# Binding a DUF402 protein with a helical minibinder

The surface in question belongs to a DUF402 domain-containing protein from Bacillales. It combines a helix and neighbouring strands, which supply nonpolar side chains, with loops offering polar groups and exposed backbone. A 64-residue minibinder lays two helices across it.

Target sequence: MKRKFGDRANWRRISRRRFTCRYVESERFTGYITLYTIYNLKEPLWKTYGNHTYRIADKGYSWLQYFPENCHYIVTAMFNERQEIIQWYIDTCKIQGVTDQGVPWFDDLYLDVVVLSNGEVFLLDEDELDDALRRSDITTEDYNLATLTAKHLLHEIDAHQFPYFMMSLEHRKQLFENGEFRRKI

Starting binder: QLSKSKKNALEFLKFLISEFEEVEEAAIKVIKDNSEENREELEMKASRASQYFRIFVNLYSKLQ

Structure prediction before any mutation:
Amino acid sequence: MKRKFGDRANWRRISRRRFTCRYVESERFTGYITLYTIYNLKEPLWKTYGNHTYRIADKGYSWLQYFPENCHYIVTAMFNERQEIIQWYIDTCKIQGVTDQGVPWFDDLYLDVVVLSNGEVFLLDEDELDDALRRSDITTEDYNLATLTAKHLLHEIDAHQFPYFMMSLEHRKQLFENGEFRRKI
Amino acid sequence: QLSKSKKNALEFLKFLISEFEEVEEAAIKVIKDNSEENREELEMKASRASQYFRIFVNLYSKLQ
């Protein structure tokens, strides 16, 4: 189980970026919202899902991240340089927190759900979760939490009850590069 | 009573209508002042509205 930080400070690929973080309390969402904007990097980051390969990080790309309070998942909406959505990437997690400097973090539970802008949905890294249980790197309780969280996410997506699709498009449209919203969210 | 799924689809449709209204506003700007800046704004807003419509079709349009 690896702790990941919202500002990705150890990500050597990125040489210049902006990170902003805001705590939000509203009817639609309570937790941290962060914007990670890439200004310069060594090389683009590519991911392959099915038989298609996608750029998910390059110059001008931005990652809008949601750290929902009291939840076992993190949602990252990934936008290209034209602010067009590429995908939603959902990490499962055991616990979330925030550093003394105000940077959100989570303890990753391996399973990921990816929703492409064309509507395709992928469940990733089931083998890594299984291996972690076999190595006793996680408990049976951790395993069940990851699998139940992923199952719930997939159900909400299929039932058109996943709020992050519309909310992320709306928020990205309203965000300035400094992390302030043009309008109340 | 609408189901939660149908209410969410309706909310997305209202969001889409707002996006296309912004396209119209940008187009009116180009008609009044055909500058490169106004044309770029129109292109950006039209591209965004088109993407949002495709997202609705792909993710929300399975209403029974």

All structures and binding effects described here come from prediction, with no laboratory measurement behind them. Each trial alters the incumbent, the best design so far. Residues numbered up to 64 are the binder's, and all higher numbers refer to the target.

## Trial 1

Glutamate goes in place of Tyr60, which rests on the target's His160 and Phe165, and proline in place of Lys62, which grazes His160. The pair is predicted to be neutral, so the starting design stays. Glu60 keeps Phe165 while Pro62 settles against His160, perhaps making up for the lost ring.

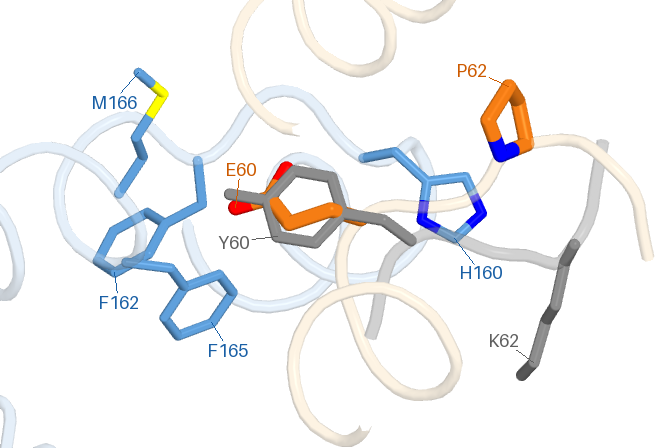
Glutamate in place of Tyr60 and proline in place of Lys62 near His160 and Phe165, with old side chains gray, new ones orange and target residues blue. Each close-up shows one of several predicted models, with close polar atoms joined by dashes; only those that persist from model to model count as bonds in the text.

## Trial 2

This trial puts alanine in place of Ser5, which touches His160 and hydrogen-bonds to the Ala159 backbone, and phenylalanine in place of Met44, which has no steady partner. Computed binding goes up, and both substitutions are carried forward. Ala5 still touches His160, and Phe44 reaches the target's Phe176. Added aromatic contact could explain the gain, as could alanine's preference for helices.

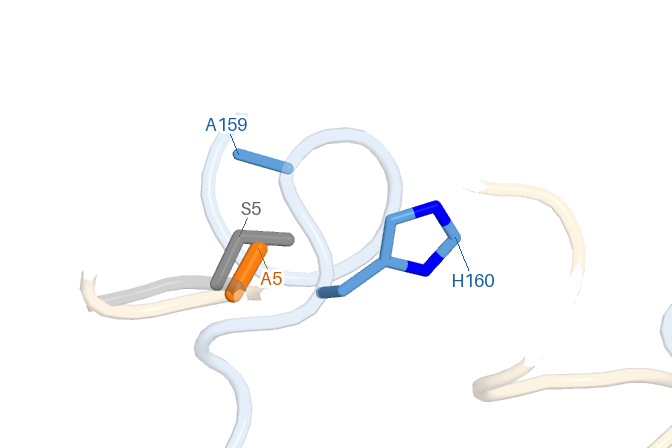
Alanine in place of Ser5, beside Ala159 and His160.

## Trial 3

Next come methionine in place of Glu11, which lies against Met166, and aspartate in place of Asn58, which touches Asn118 and hydrogen-bonds to the Ser117 backbone. The pair is predicted to destabilize the complex and is dropped. Met11 keeps its partner, but Asp58 loses the hydrogen bond, plausibly because aspartate lacks the amide that can donate to a backbone carbonyl.

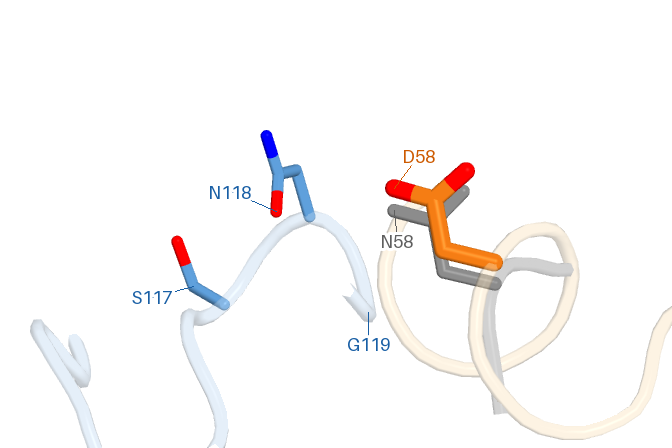
Aspartate in place of Asn58, with Ser117, Asn118 and Gly119.

## Trial 4

Alanine goes in place of Glu11, next to Met166, and phenylalanine in place of Leu59, which nestles against Trp88, Gly119 and Phe165. Computed binding is essentially unchanged, and the incumbent stays. Ala11 still meets Met166. Phe59 adds Val115 and Ser117, but the binder's Ile55 loses Trp88, Ser117 and Leu169, so the larger ring seems to gain at its neighbour's expense.

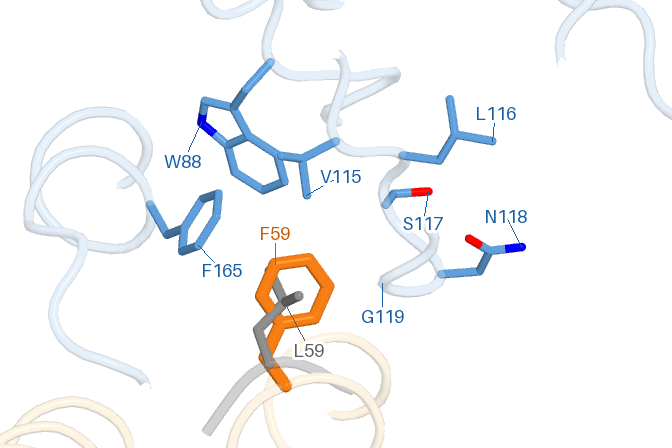
Phenylalanine in place of Leu59, among Trp88, Val115, Ser117, Gly119 and Phe165.

## Trial 5

Here alanine stands in place of Phe15, which covers Met166, Leu169 and Glu170 on the target helix, and aspartate in place of Phe44, which touches Phe176. The variant is predicted to bind more weakly and is set aside. Ala15 makes no steady contact, while Asp44 forms a salt bridge with Arg82. An exposed ion pair probably cannot repay the loss of aromatic packing.

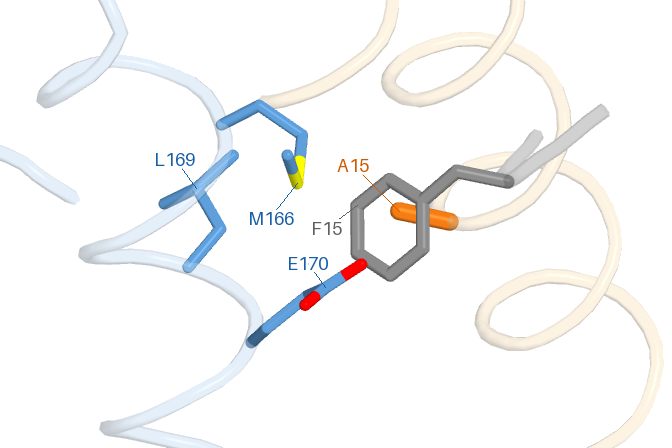
Alanine in place of Phe15, opposite Met166, Leu169 and Glu170.

## Trial 6

Threonine goes in place of Gln51, which touches Glu84 and Ile85 and hydrogen-bonds to the Ile85 backbone. Valine goes in place of Tyr60, now resting on Phe165 and hydrogen-bonded to the Met166 backbone. The pair is predicted to be strongly deleterious and is discarded. The binder cannot be placed reliably, so no contacts can be read. Both new side chains are short and β-branched, which may cost reach and helix stability.

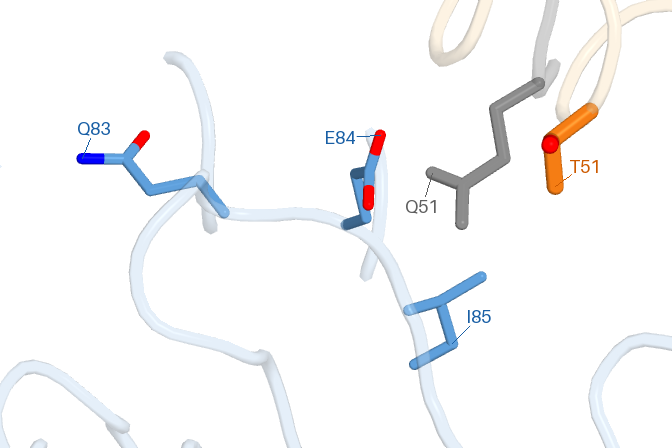
Threonine in place of Gln51, near Gln83, Glu84 and Ile85.

## Trial 7

The substitutions are asparagine in place of Gln51, beside Glu84 and Ile85, and glycine in place of Lys62, whose backbone now hydrogen-bonds to His160. This design comes out ahead in the prediction and becomes the incumbent. Asn51 keeps the bond to the Ile85 backbone, Gly62 only brushes His160, and the binder's Phe44 now lies against Arg82 and Gln83. The shorter amide may draw the second helix toward that loop, though glycine could also contribute.

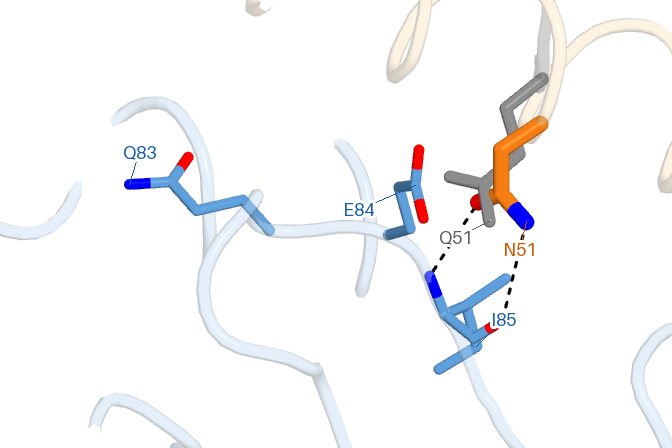
Asparagine in place of Gln51, alongside Gln83, Glu84 and Ile85.

## Trial 8

Isoleucine goes in place of Glu24, which has no steady target contact, and valine in place of Leu63, a tail residue touching His160. The pair is predicted to stabilize the complex, and both are kept. Neither position changes partners, so direct contacts do not explain the gain. The binder may sit differently, since its Leu59 picks up Val115 and Gly119, and Tyr60 trades His160 for Phe165.

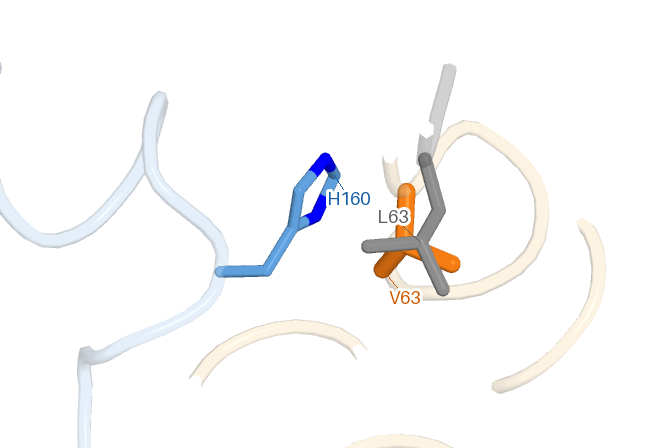
Valine in place of Leu63, next to His160.

## Trial 9

This trial has methionine in place of Phe44, which lies on Arg82 and Gln83, and glutamine in place of Asn51, which bonds to the Ile85 backbone. Computed binding goes down sharply, and the incumbent stands. Gln51 keeps that bond, but Met44 hardly reaches Arg82, and the binder's Arg48 and Tyr52 lose their hydrogen bonds to Gln83. Together, the reversions appear to loosen the hold on this loop.

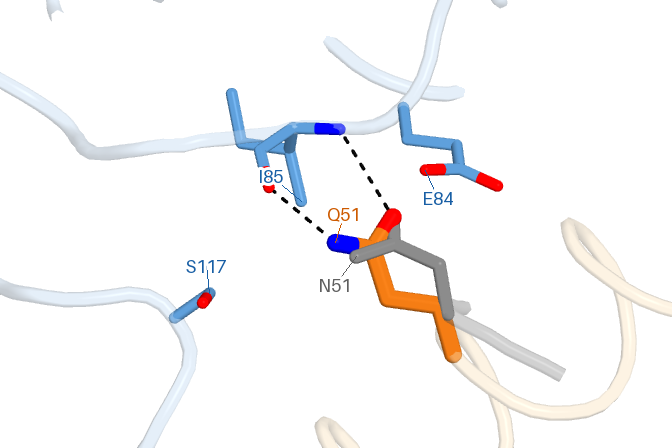
Glutamine in place of Asn51, with Glu84, Ile85 and Ser117.

## Trial 10

Aspartate goes in place of Glu22, a salt-bridge partner of Lys173, and asparagine in place of Gly62, at the edge of His160. The prediction comes out level, so neither is adopted. Asp22 preserves the salt bridge, suggesting that either acid serves. Asn62 gains a hydrogen bond to His160, while several binder residues lose their packing against Lys173.

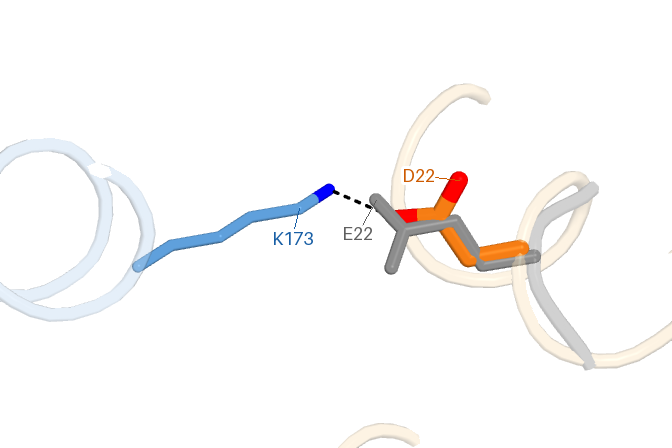
Aspartate in place of Glu22, facing Lys173.

## Trial 11

Now aspartate stands in place of Asn51 and methionine in place of Asn58, replacing amides that bond to the backbones of Ile85 and Ser117, respectively. The variant falls far behind in the prediction and is dropped. Met58 spreads over Ser117, Asn118 and Gly119 but forfeits the hydrogen bond. Asp51 keeps its bond, yet brings a negative charge beside Glu84. Either effect could be costly.

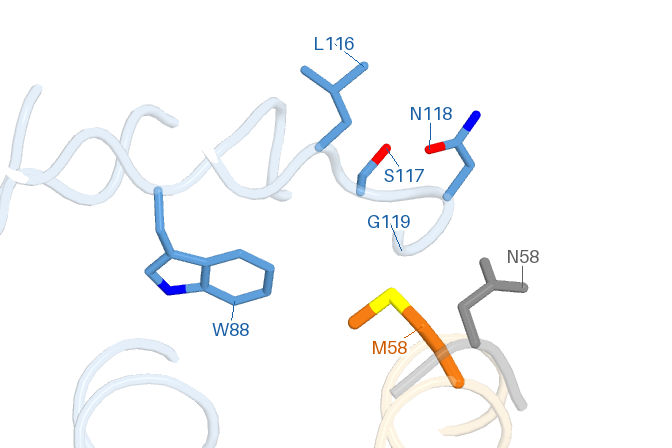
Methionine in place of Asn58, near Trp88, Ser117, Asn118 and Gly119.

## Trial 12

Valine goes in place of Glu22, which pairs with Lys173, and glutamine in place of Asn51, which touches Glu84 and bonds to Ile85. Weaker binding is predicted, and the incumbent remains. Val22 has no steady partner. Gln51 adds packing on Ile85, but the binder's Phe44 leaves Arg82 and Gln83 for Phe176. As in trial 9, glutamine accompanies a looser hold on the loop, although the missing salt bridge may also matter.

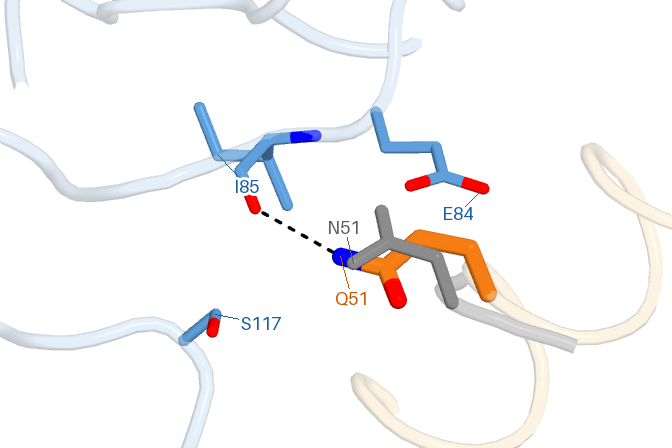
Glutamine in place of Asn51, shown with Glu84, Ile85 and Ser117.

## Trial 13

The substitutions are leucine in place of Phe44, on Arg82 and Gln83, and lysine in place of Leu59, among Trp88, Val115, Gly119 and Phe165. They are predicted to be deleterious and are not kept. Leu44 retains only Arg82. Lys59 hydrogen-bonds to the Gly119 backbone but loses Trp88 and Val115. Putting a charge into this nonpolar patch probably costs more than the bond returns.

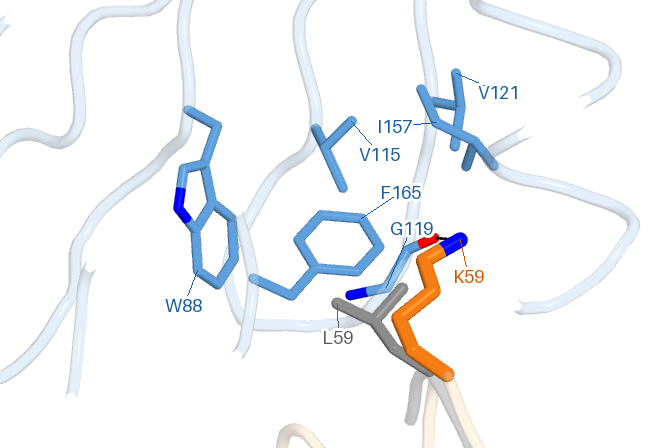
Lysine in place of Leu59, amid Trp88, Val115, Gly119 and Phe165.

## Trial 14

Valine goes in place of Ile55, which touches Ile85, Trp88 and Ser117, and leucine in place of Val63, against His160. Computed binding holds about steady, leaving the incumbent in place. Val55 gives up Ile85 but keeps Trp88 and Ser117, and Leu63 still meets His160. Both positions seem to tolerate similar nonpolar side chains.

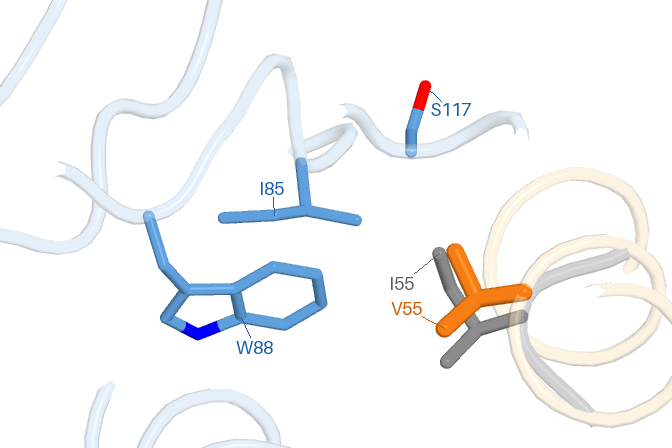
Valine in place of Ile55, with Ile85, Trp88 and Ser117.

## Trial 15

Valine again stands in place of Ile55, beside Ile85, Trp88 and Ser117, this time with methionine in place of Gln1, which has no steady contact. The effect is predicted to be neutral, and neither is retained. Met1 stays free, and Val55 holds only Trp88, which may be the contact that matters most there.

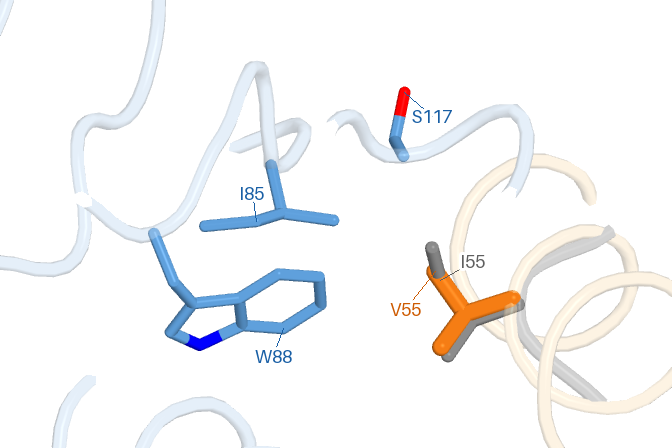
Valine in place of Ile55, opposite Ile85, Trp88 and Ser117.

## Trial 16

Serine goes in place of Asn8, which hydrogen-bonds to the His160 backbone, and lysine in place of Glu22, the partner of Lys173. The pair is predicted to destabilize the complex severely and is discarded. Ser8 scarcely reaches His160, and Lys22 sets a positive charge near Lys173. A lost hydrogen bond and new repulsion probably combine.

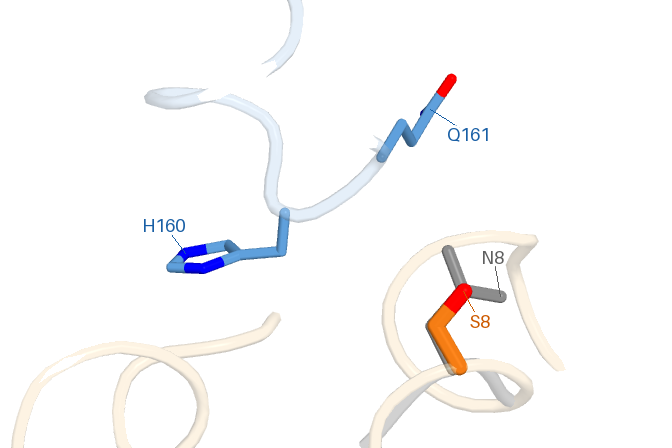
Serine in place of Asn8, near His160 and Gln161.

## The resulting design

The best design is the one from trial 8, carrying Ala5, Ile24, Phe44, Asn51, Gly62 and Val63. It is predicted to bind far more tightly than the start, with a confidently modelled interface.

Final binder: QLSKAKKNALEFLKFLISEFEEVIEAAIKVIKDNSEENREELEFKASRASNYFRIFVNLYSGVQ

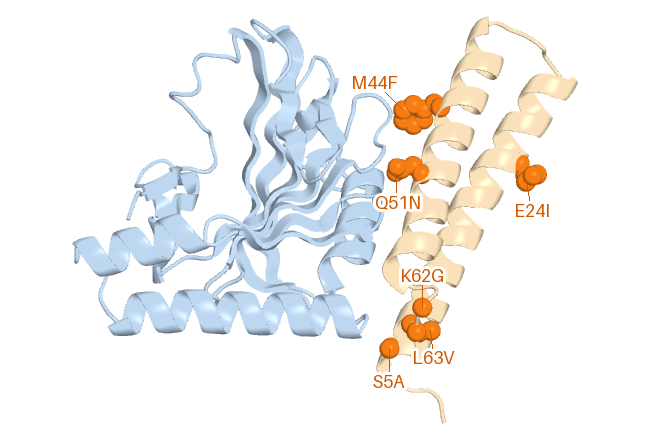
The whole final complex, with the target pale blue, the binder pale orange and side chains that differ from the start as orange spheres.

## What the target wants

Because substitutions come in pairs, individual preferences remain inferences. The predictions favor a nonpolar centre, with the binder's Phe12 and Phe15 on Met166 and Leu169, isoleucine or valine at 55 against Trp88, and leucine or phenylalanine at 59 against Trp88 and Phe165.

Around that centre, they favor asparagines at 8, 51 and 58, bonding to the backbones of His160, Ile85 and Ser117. Phenylalanine at 44 suits Arg82 and Gln83, and an acid at 22 complements Lys173. Position 11 and the tail appear more forgiving.

The predictions argue against shrinking Phe15, replacing Phe44, putting lysine at 22 or 59, giving up the amides at 8, 51 and 58, and combining threonine at 51 with valine at 60.